# Designing a minibinder for adenosylhomocysteine nucleosidase

The target is adenosylhomocysteine nucleosidase from Eubacteriales.

Target sequence: MKKVGIIGAMPIEVDIIKNELENCFVETHAGLDYYIGKIKDIEVILLVCGIGKVNAAVYTQILIDQYSVDAIINTGIAGGLSDDIKHLSVVISNQLTYYDVRRIQMINCFPNQEFFIADANLIDLAIKISKSYDLDYHIGTIISGEDFITDTRRKKELHQIYKALCVEMEGAAIAHTAFVNNIPFLVIRSISDLANEATVKDYKKFEEIAAHKSANLAKEMIYHL

Starting binder: SEEMRELRELARAILRAVEAGDIAGIDKYVDEAAEFIKKHFPDLNPGISHDVELFREALEESDPAEKIKVAEIFRTYVADVLAMKEKREEEERQ

Predicted starting complex, target first:
């Protein structure tokens, strides 16, 4: 592994990693700054793509085209959907999908994937690191869509339909883009809220703390690539 | 290490305060643990000093029921700090 793309949707999701880049310089593509530098022996291309599926897909495709990254890691925060998920739990994706795109569309329209499958080697590394730090980590499905989920009824419905551990707004789009370009990817998220009536308060209090935890796991992965 | 032992004792004090519903104890021991981390582990991980300050701010803005929740989440954070320090010490021995 020589070159990795690091994607967050908000600055707090990547700034810990950005601030550790050696020999960092900036290149701008389609109005967005890409931060290029090194951590240990790995070249890192880092960006803050903006919130939502469209931003994530656009700037992930540019990342791939301009830099030919060997792998993509998405770091950030998410709302917990499973009863096993707590604040600051780590969720390591094994697969991703959208909850706001019709299933028949996912199956019958290009790229004909109901789920996007994360890279087994990246999963294994994330597990090894999570174990070494005794983190509360879980491996499973992450779902993405454009809504901020703040009510228990919707939370339960999404968990029942998808068996998803957590929900956020970019992961599946990044996975989708990486899939069609044959780029290994992993989405890792830390839990800022439990996708219920307390979510707005939880998000305000814990978003940055959770973002740092996810970013630190991604950083430790880079040291071992 | 002595610092890790002291931090574990503060974490246990927080747990006892949470179990007893002792809000003043929660405020006291979370504050003490936050200051201890800033003093003894400020460079253990990027953002650690800022994170513990965010916990102190979250406690200050919280009613008693929310303070219990914040304290429980903070204990998870302290456990992460302790595990990270232990990992660093293990790597130095190797």

Every structure and binding verdict here comes from computation rather than experiment.

## Round 1: Ser62 to Arg, Tyr77 to Leu

Binder Ser62, in a loop, hydrogen-bonds to target Lys205, while Tyr77 in helix 4 rests against target Ile209. What do arginine and leucine do here?

Result: A large predicted loss, so the starting binder remains the working design. The variant has no reliable placement on the target. Arginine may repel Lys205, and leucine may leave space the ring filled.

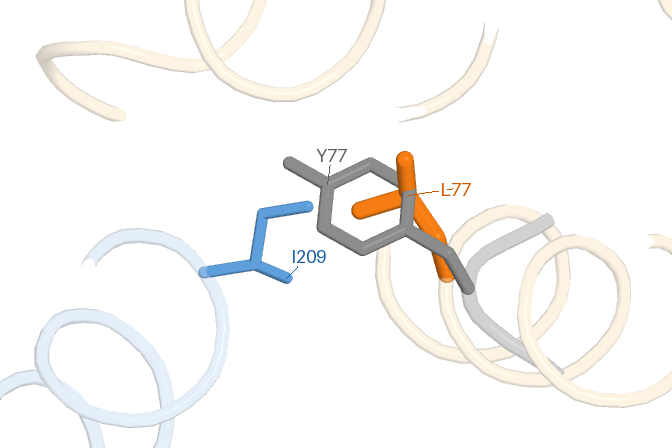
Tyr77 to Leu near Ile209, with the old side chain gray, the new one orange and target residues blue. Only one of the repeated predictions is pictured each time, with dashes for its possible hydrogen bonds; the text counts only contacts that most of the models share.

## Round 2: Pro46 to Arg, Asp80 to Glu

The binder's loop residue Pro46 touches target Ile16, and its Asp80 forms a salt bridge with target Lys213. How do longer side chains fare?

Result: The variant is far inferior by the score. Arg46 meets target Asn19 and Glu20 instead of Ile16. Glu80 keeps the bridge and reaches target Leu135, while binder Glu66 pairs with target Lys201. Losing proline's rigidity and nonpolar contact may outweigh these additions.

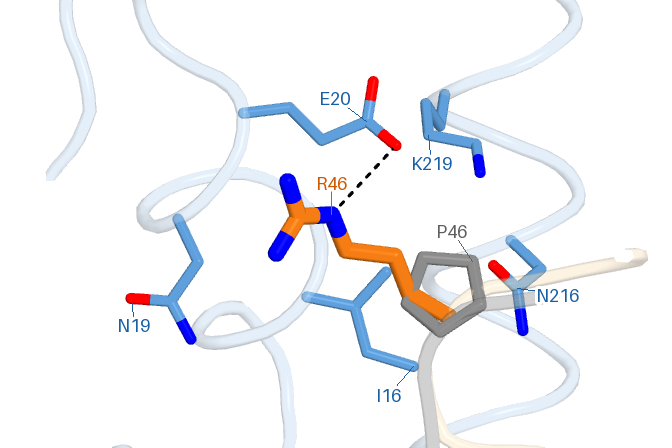
Pro46 to Arg, with target Ile16, Asn19 and Glu20.

## Round 3: Pro46 to Trp, Lys69 to Tyr

Binder Pro46 lies against target Ile16, and binder Lys69 pairs with target Asp202. What happens with aromatic rings at both positions?

Result: They are predicted to destabilize the complex greatly. Trp46 touches target Ile16 and His212, and Tyr69 hydrogen-bonds to target His87 and Asp202. Binder Glu66 again reaches target Lys201, but binder Asn45 stops packing against target Asn216. The new contacts may not repay the lost salt bridge and loop rigidity.

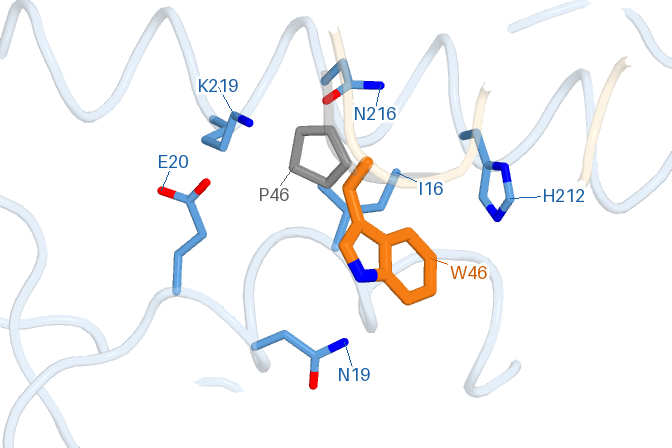
Pro46 to Trp, with target Ile16, His212 and Asn216.

## Round 4: Phe55 to Tyr, Tyr77 to Val

Binder Phe55 in helix 3 covers target Phe206 and Ile209, and binder Tyr77 shares Ile209. What follows from adding a hydroxyl to one and shrinking the other?

Result: A much poorer predicted binder, with no dependable bound arrangement. The hydroxyl may be stranded among nonpolar groups, while valine is short and less suited to a helix.

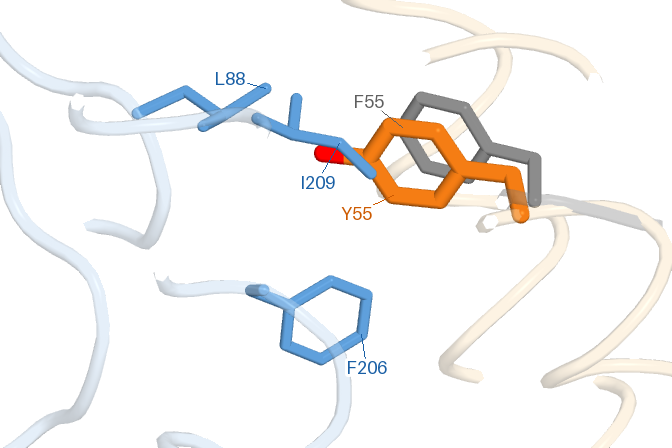
Phe55 to Tyr, overlaid on the earlier design's pose, with target Leu88, Phe206 and Ile209.

## Round 5: Asp51 to Asn, Glu61 to Gln

Binder Asp51 touches target Ile209 and hydrogen-bonds to target His212; binder Glu61 has no lasting target contact. Does turning both acids into amides matter?

Result: The predicted effect is strongly negative, and the binder's position becomes uncertain. Asparagine may be a weaker partner for His212, although the change at 61 could also contribute.

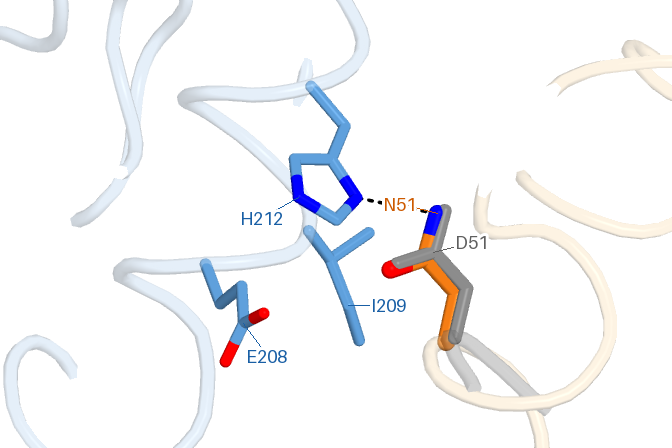
Asp51 to Asn, with target Glu208, Ile209 and His212.

## Round 6: Glu66 to Ala, Ala83 to Ile

In binder helix 4, Glu66 bridges to target Lys205 and Ala83 sits against target Tyr133. How does trimming one and enlarging the other play out?

Result: The predicted loss is large, and no convincing complex emerges. Alanine cannot form the salt bridge, and branched isoleucine may crowd Tyr133.

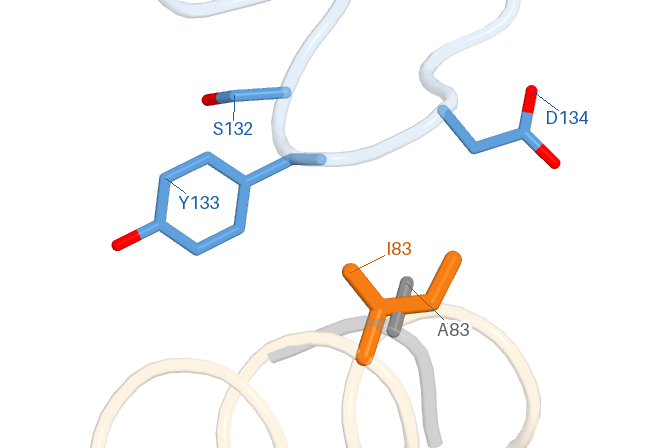
Ala83 to Ile, with target Ser132, Tyr133 and Asp134.

## Round 7: Ala58 to Gly, Lys69 to Glu

Binder Ala58 contacts target Lys205, and binder Lys69 pairs with target Asp202. What comes of removing a methyl group and reversing a charge?

Result: This variant is inferior by the score. Gly58 only grazes Lys205, and Glu69 puts a negative charge beside Asp202, probably causing repulsion. A new bridge from binder Glu66 to target Lys201 may compensate in part.

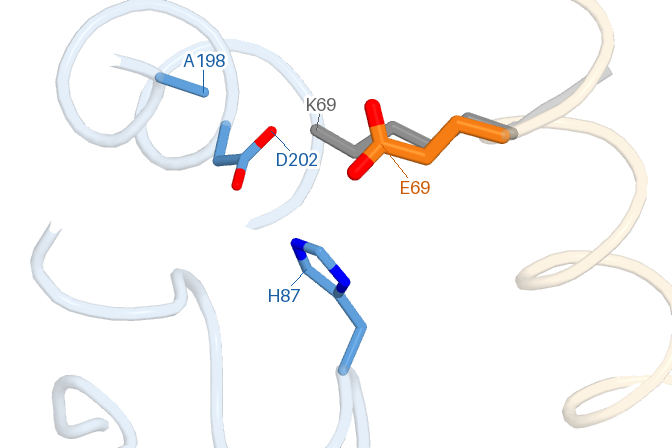
Lys69 to Glu, with target His87, Ala198 and Asp202.

## Round 8: Asn45 to His, Ala83 to Gly

The binder's loop residue Asn45 packs against and hydrogen-bonds to target Asn216, while its Ala83 touches target Tyr133. How do histidine and glycine compare?

Result: A predicted gain, and this variant becomes the working design. His45 keeps both interactions with Asn216. Gly83 only brushes target Ser132 and Tyr133, and binder Asp80 now reaches target Leu135. Glycine may let helix 4 settle closer, but neither substitution is tested alone.

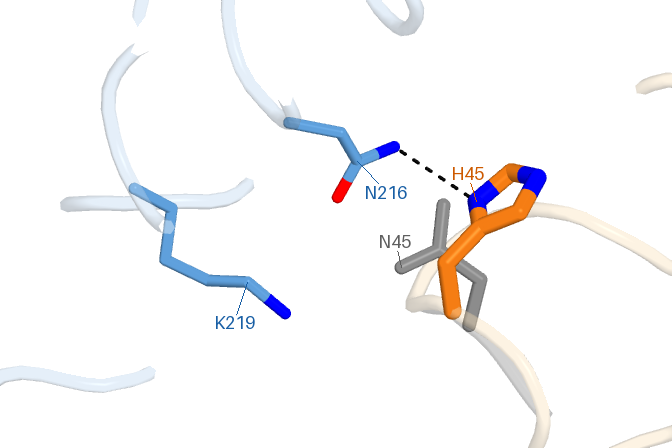
Asn45 to His, with target Asn216 and Lys219.

## Round 9: Glu66 to Met, Lys69 to Ala

Binder Glu66 pairs with target Lys205 but also lies near the like-charged target Asp202, the partner of binder Lys69. What if both binder residues become nonpolar?

Result: The pair is predicted to destabilize the complex severely, and the model finds no trustworthy placement. Any relief from repulsion seems to be outweighed by giving up the salt bridges.

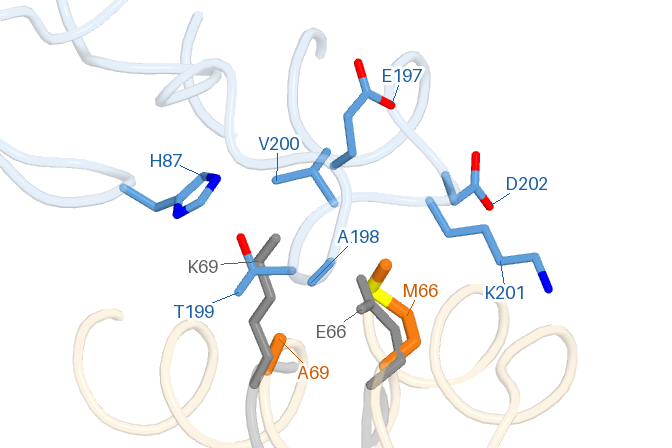
Glu66 to Met and Lys69 to Ala, with target His87, Lys201 and Asp202.

## Round 10: Phe55 to Arg, Lys69 to His

Binder Phe55 lies on target Phe206 and Ile209, and binder Lys69 bridges to target Asp202. How do arginine and histidine perform in these roles?

Result: The variant is a far poorer predicted binder whose position is unresolved. Arginine would bring charge into a hydrophobic patch, while histidine, shorter and mostly neutral, probably cannot replace lysine's bridge.

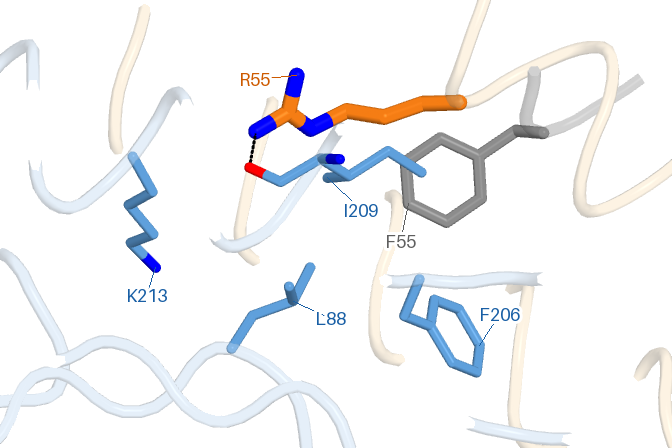
Phe55 to Arg, with target Leu88, Phe206, Ile209 and Lys213.

## Round 11: Phe55 to Tyr, Lys69 to Glu

Binder Phe55 meets target Phe206 and Ile209, while binder Lys69 faces target Asp202. Each substitution has appeared before, so what do they do together?

Result: A large predicted loss, without a well-defined complex. Glu69 still allowed a defined complex in round 7, whereas both Tyr55 variants lack one. This casts suspicion on the hydroxyl, though the accompanying changes differ.

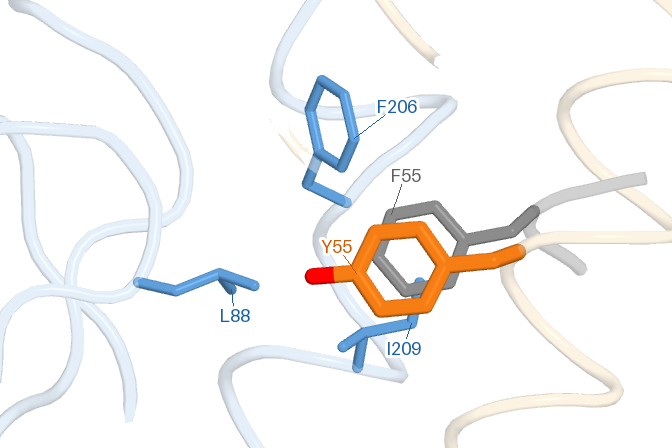
Phe55 to Tyr, with target Leu88, Phe206 and Ile209.

## Round 12: Glu66 to Lys, Ile73 to Tyr

Binder Glu66 lies between target Lys205 and Asp202, and binder Ile73 nestles against target His87, Leu88 and Phe206. What do a charge reversal and a larger side chain bring?

Result: The predicted effect is sharply negative, with no reliable docking position. Lys66 could attract Asp202 but would repel Lys205, and tyrosine may be too bulky for isoleucine's niche.

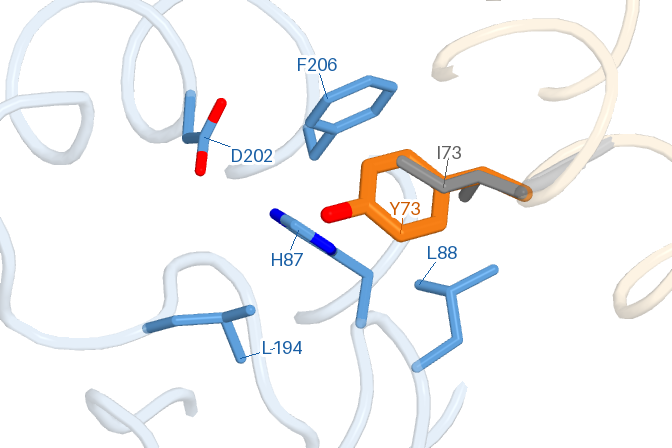
Ile73 to Tyr, overlaid on the earlier design's pose, with target His87, Leu88 and Phe206.

## Round 13: Leu54 to Ile, Lys69 to Thr

Binder Leu54 leans on target Glu208 and Ile209, and binder Lys69 pairs with target Asp202. How do side chains that branch near the backbone fare?

Result: By the score, the variant is markedly inferior. Ile54 keeps the same neighbours, but Thr69 makes no lasting contact. Although binder Glu66 is no longer close to Asp202, the missing salt bridge is the likeliest cost.

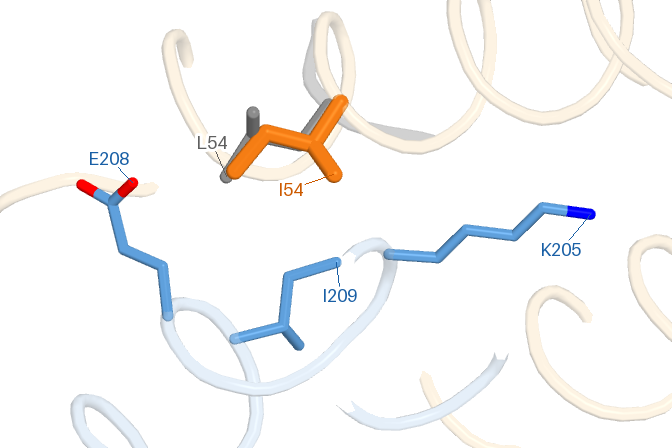
Leu54 to Ile, with target Lys205, Glu208 and Ile209.

## Round 14: His50 to Arg, Ala79 to Lys

Binder His50 in helix 3 hydrogen-bonds to target Glu208, while Ala79 in helix 4 makes no steady target contact. What does positive charge do at these sites?

Result: The substitutions are predicted to stabilize the complex, and both enter the working design. Arg50 forms a salt bridge with Glu208 and lies against target His212. Lys79 bridges to target Asp134 and hydrogen-bonds to its backbone. Long basic side chains appear to suit these acids, though their separate contributions are unknown.

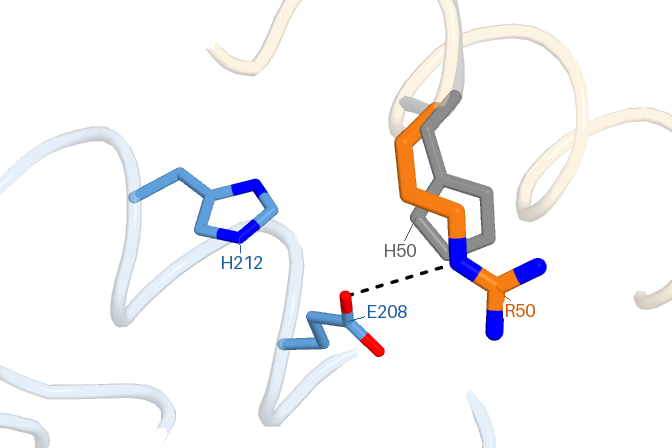
His50 to Arg, with target Glu208 and His212.

## Round 15: Pro46 to Ser, Asp63 to Asn

Binder Pro46 now touches target Ile16 and Lys219, while binder Asp63 has no regular partner on the target. What is the effect of these loop substitutions?

Result: The predicted effect is about neutral, so the working design stays. Ser46 only skims target Ile16 and Asn19, and Asn63 remains unengaged. Binder His45 takes up contact with Ile16, perhaps compensating, and binder Glu66 no longer sits near target Asp202. Proline thus seems dispensable here, and the losses in rounds 2 and 3 may instead reflect bulk at 46 or the partner substitutions.

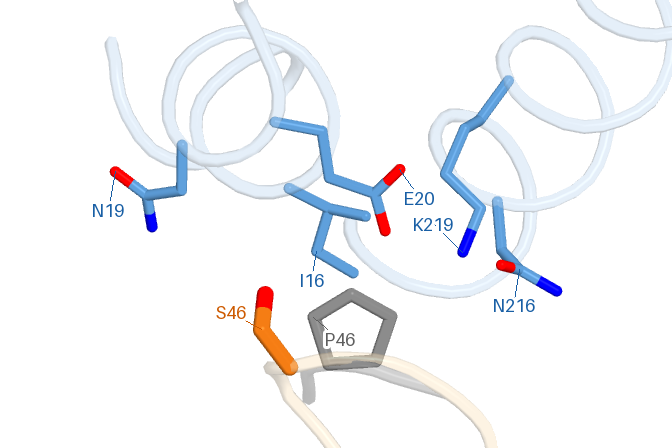
Pro46 to Ser, with target Ile16, Asn19 and Lys219.

## Round 16: Arg50 to Tyr, Lys79 to Gln

Binder Arg50 engages target Glu208 and His212, and binder Lys79 holds target Asp134. How do uncharged polar residues compare?

Result: The predicted loss is substantial. Tyr50 retains the His212 contact but not the salt bridge, and Gln79 has no steady partner. This supports the inference that charge matters at one or both positions.

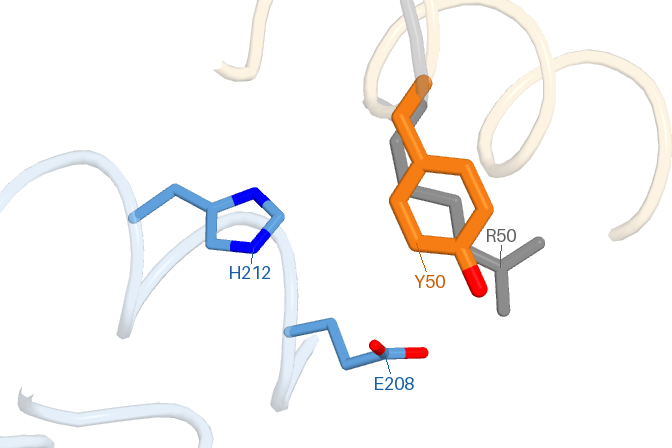
Arg50 to Tyr, with target Glu208 and His212.

## Round 17: Phe55 to Met, Asp80 to Ser

Binder Phe55 spans target Phe206 and Ile209, while binder Asp80 touches target Leu135 and bridges to target Lys213. What happens with methionine and serine?

Result: This is a much poorer predicted binder. Met55 reaches only Ile209, and Ser80 scarcely meets target Tyr133, Leu135 or Lys213. Binder His45 and the Pro46 backbone gain hydrogen bonds to target Asn216, while binder Arg50 leaves target His212. Lost aromatic packing and the lost bridge probably dominate.

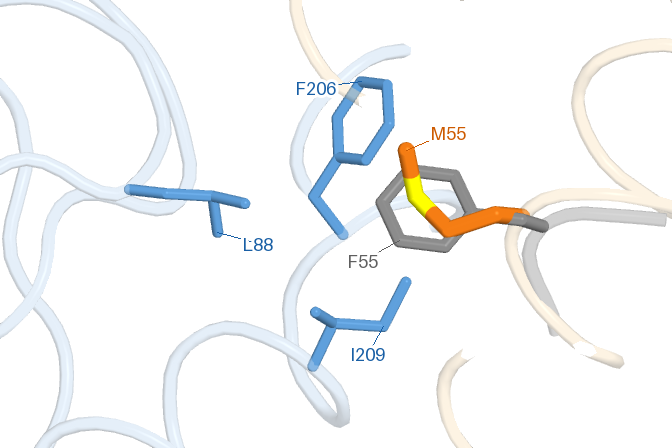
Phe55 to Met, with target Leu88, Phe206 and Ile209.

## Round 18: Phe55 to Met, Lys69 to Asn

Binder Phe55 contacts target Phe206 and Ile209, and binder Lys69 pairs with target Asp202. How does methionine fare alongside asparagine?

Result: The variant is far inferior by the score. Met55 again misses Phe206, and Asn69 merely grazes target His87. Binder His45 hydrogen-bonds to target Asn216, Arg50 leaves target His212, and Glu66 is no longer near Asp202. Methionine's flexible chain seems a poor stand-in for the ring, though losing lysine's bridge could also explain the outcome.

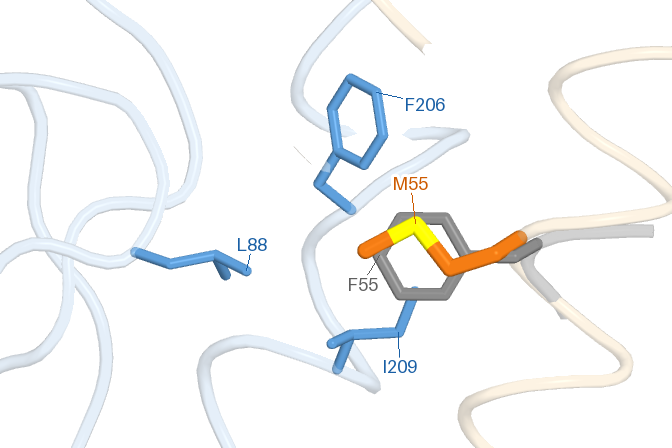
Phe55 to Met, with target Leu88, Phe206 and Ile209.

## The final design

The best design comes from round 14 and carries Asn45 to His, His50 to Arg, Ala79 to Lys and Ala83 to Gly. It is a far better predicted binder than the start, and its interface is modelled with confidence.

Final binder: SEEMRELRELARAILRAVEAGDIAGIDKYVDEAAEFIKKHFPDLHPGISRDVELFREALEESDPAEKIKVAEIFRTYVKDVLGMKEKREEEERQ

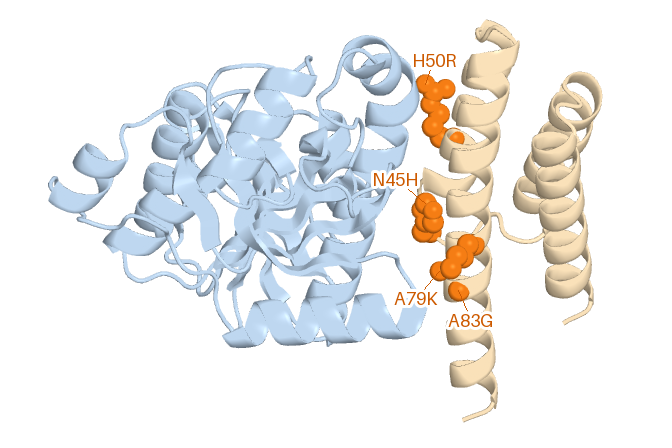
The whole final complex, with the target pale blue, the binder pale orange and side chains that differ from the start as orange spheres.

## What this target wants from a binder

The predictions favor a hydrophobic centre, with binder Leu54, Phe55, Ile73 and Tyr77 covering target Leu88, Phe206 and Ile209. Phenylalanine at 55, isoleucine at 73 and tyrosine at 77 look worth keeping, as does Asp51 for its hydrogen bond to target His212.

Around that centre, they favor complementary charges: binder Arg50, Lys69 and Lys79 for target Glu208, Asp202 and Asp134, and binder Glu66 and Asp80 for target Lys205 and Lys213. Binder Arg88 also pairs with target Glu220, while binder Met84 and Lys87 rest on target Tyr133. At the edges, the predictions favor histidine at binder position 45 together with glycine at 83, and tolerate proline or serine at 46.

They argue against neutralizing or reversing the paired charges, putting polar groups or methionine at 55, shrinking 77, and adding bulk at 46, 73 or 83. Because every round changes two residues, each single-position preference remains an inference.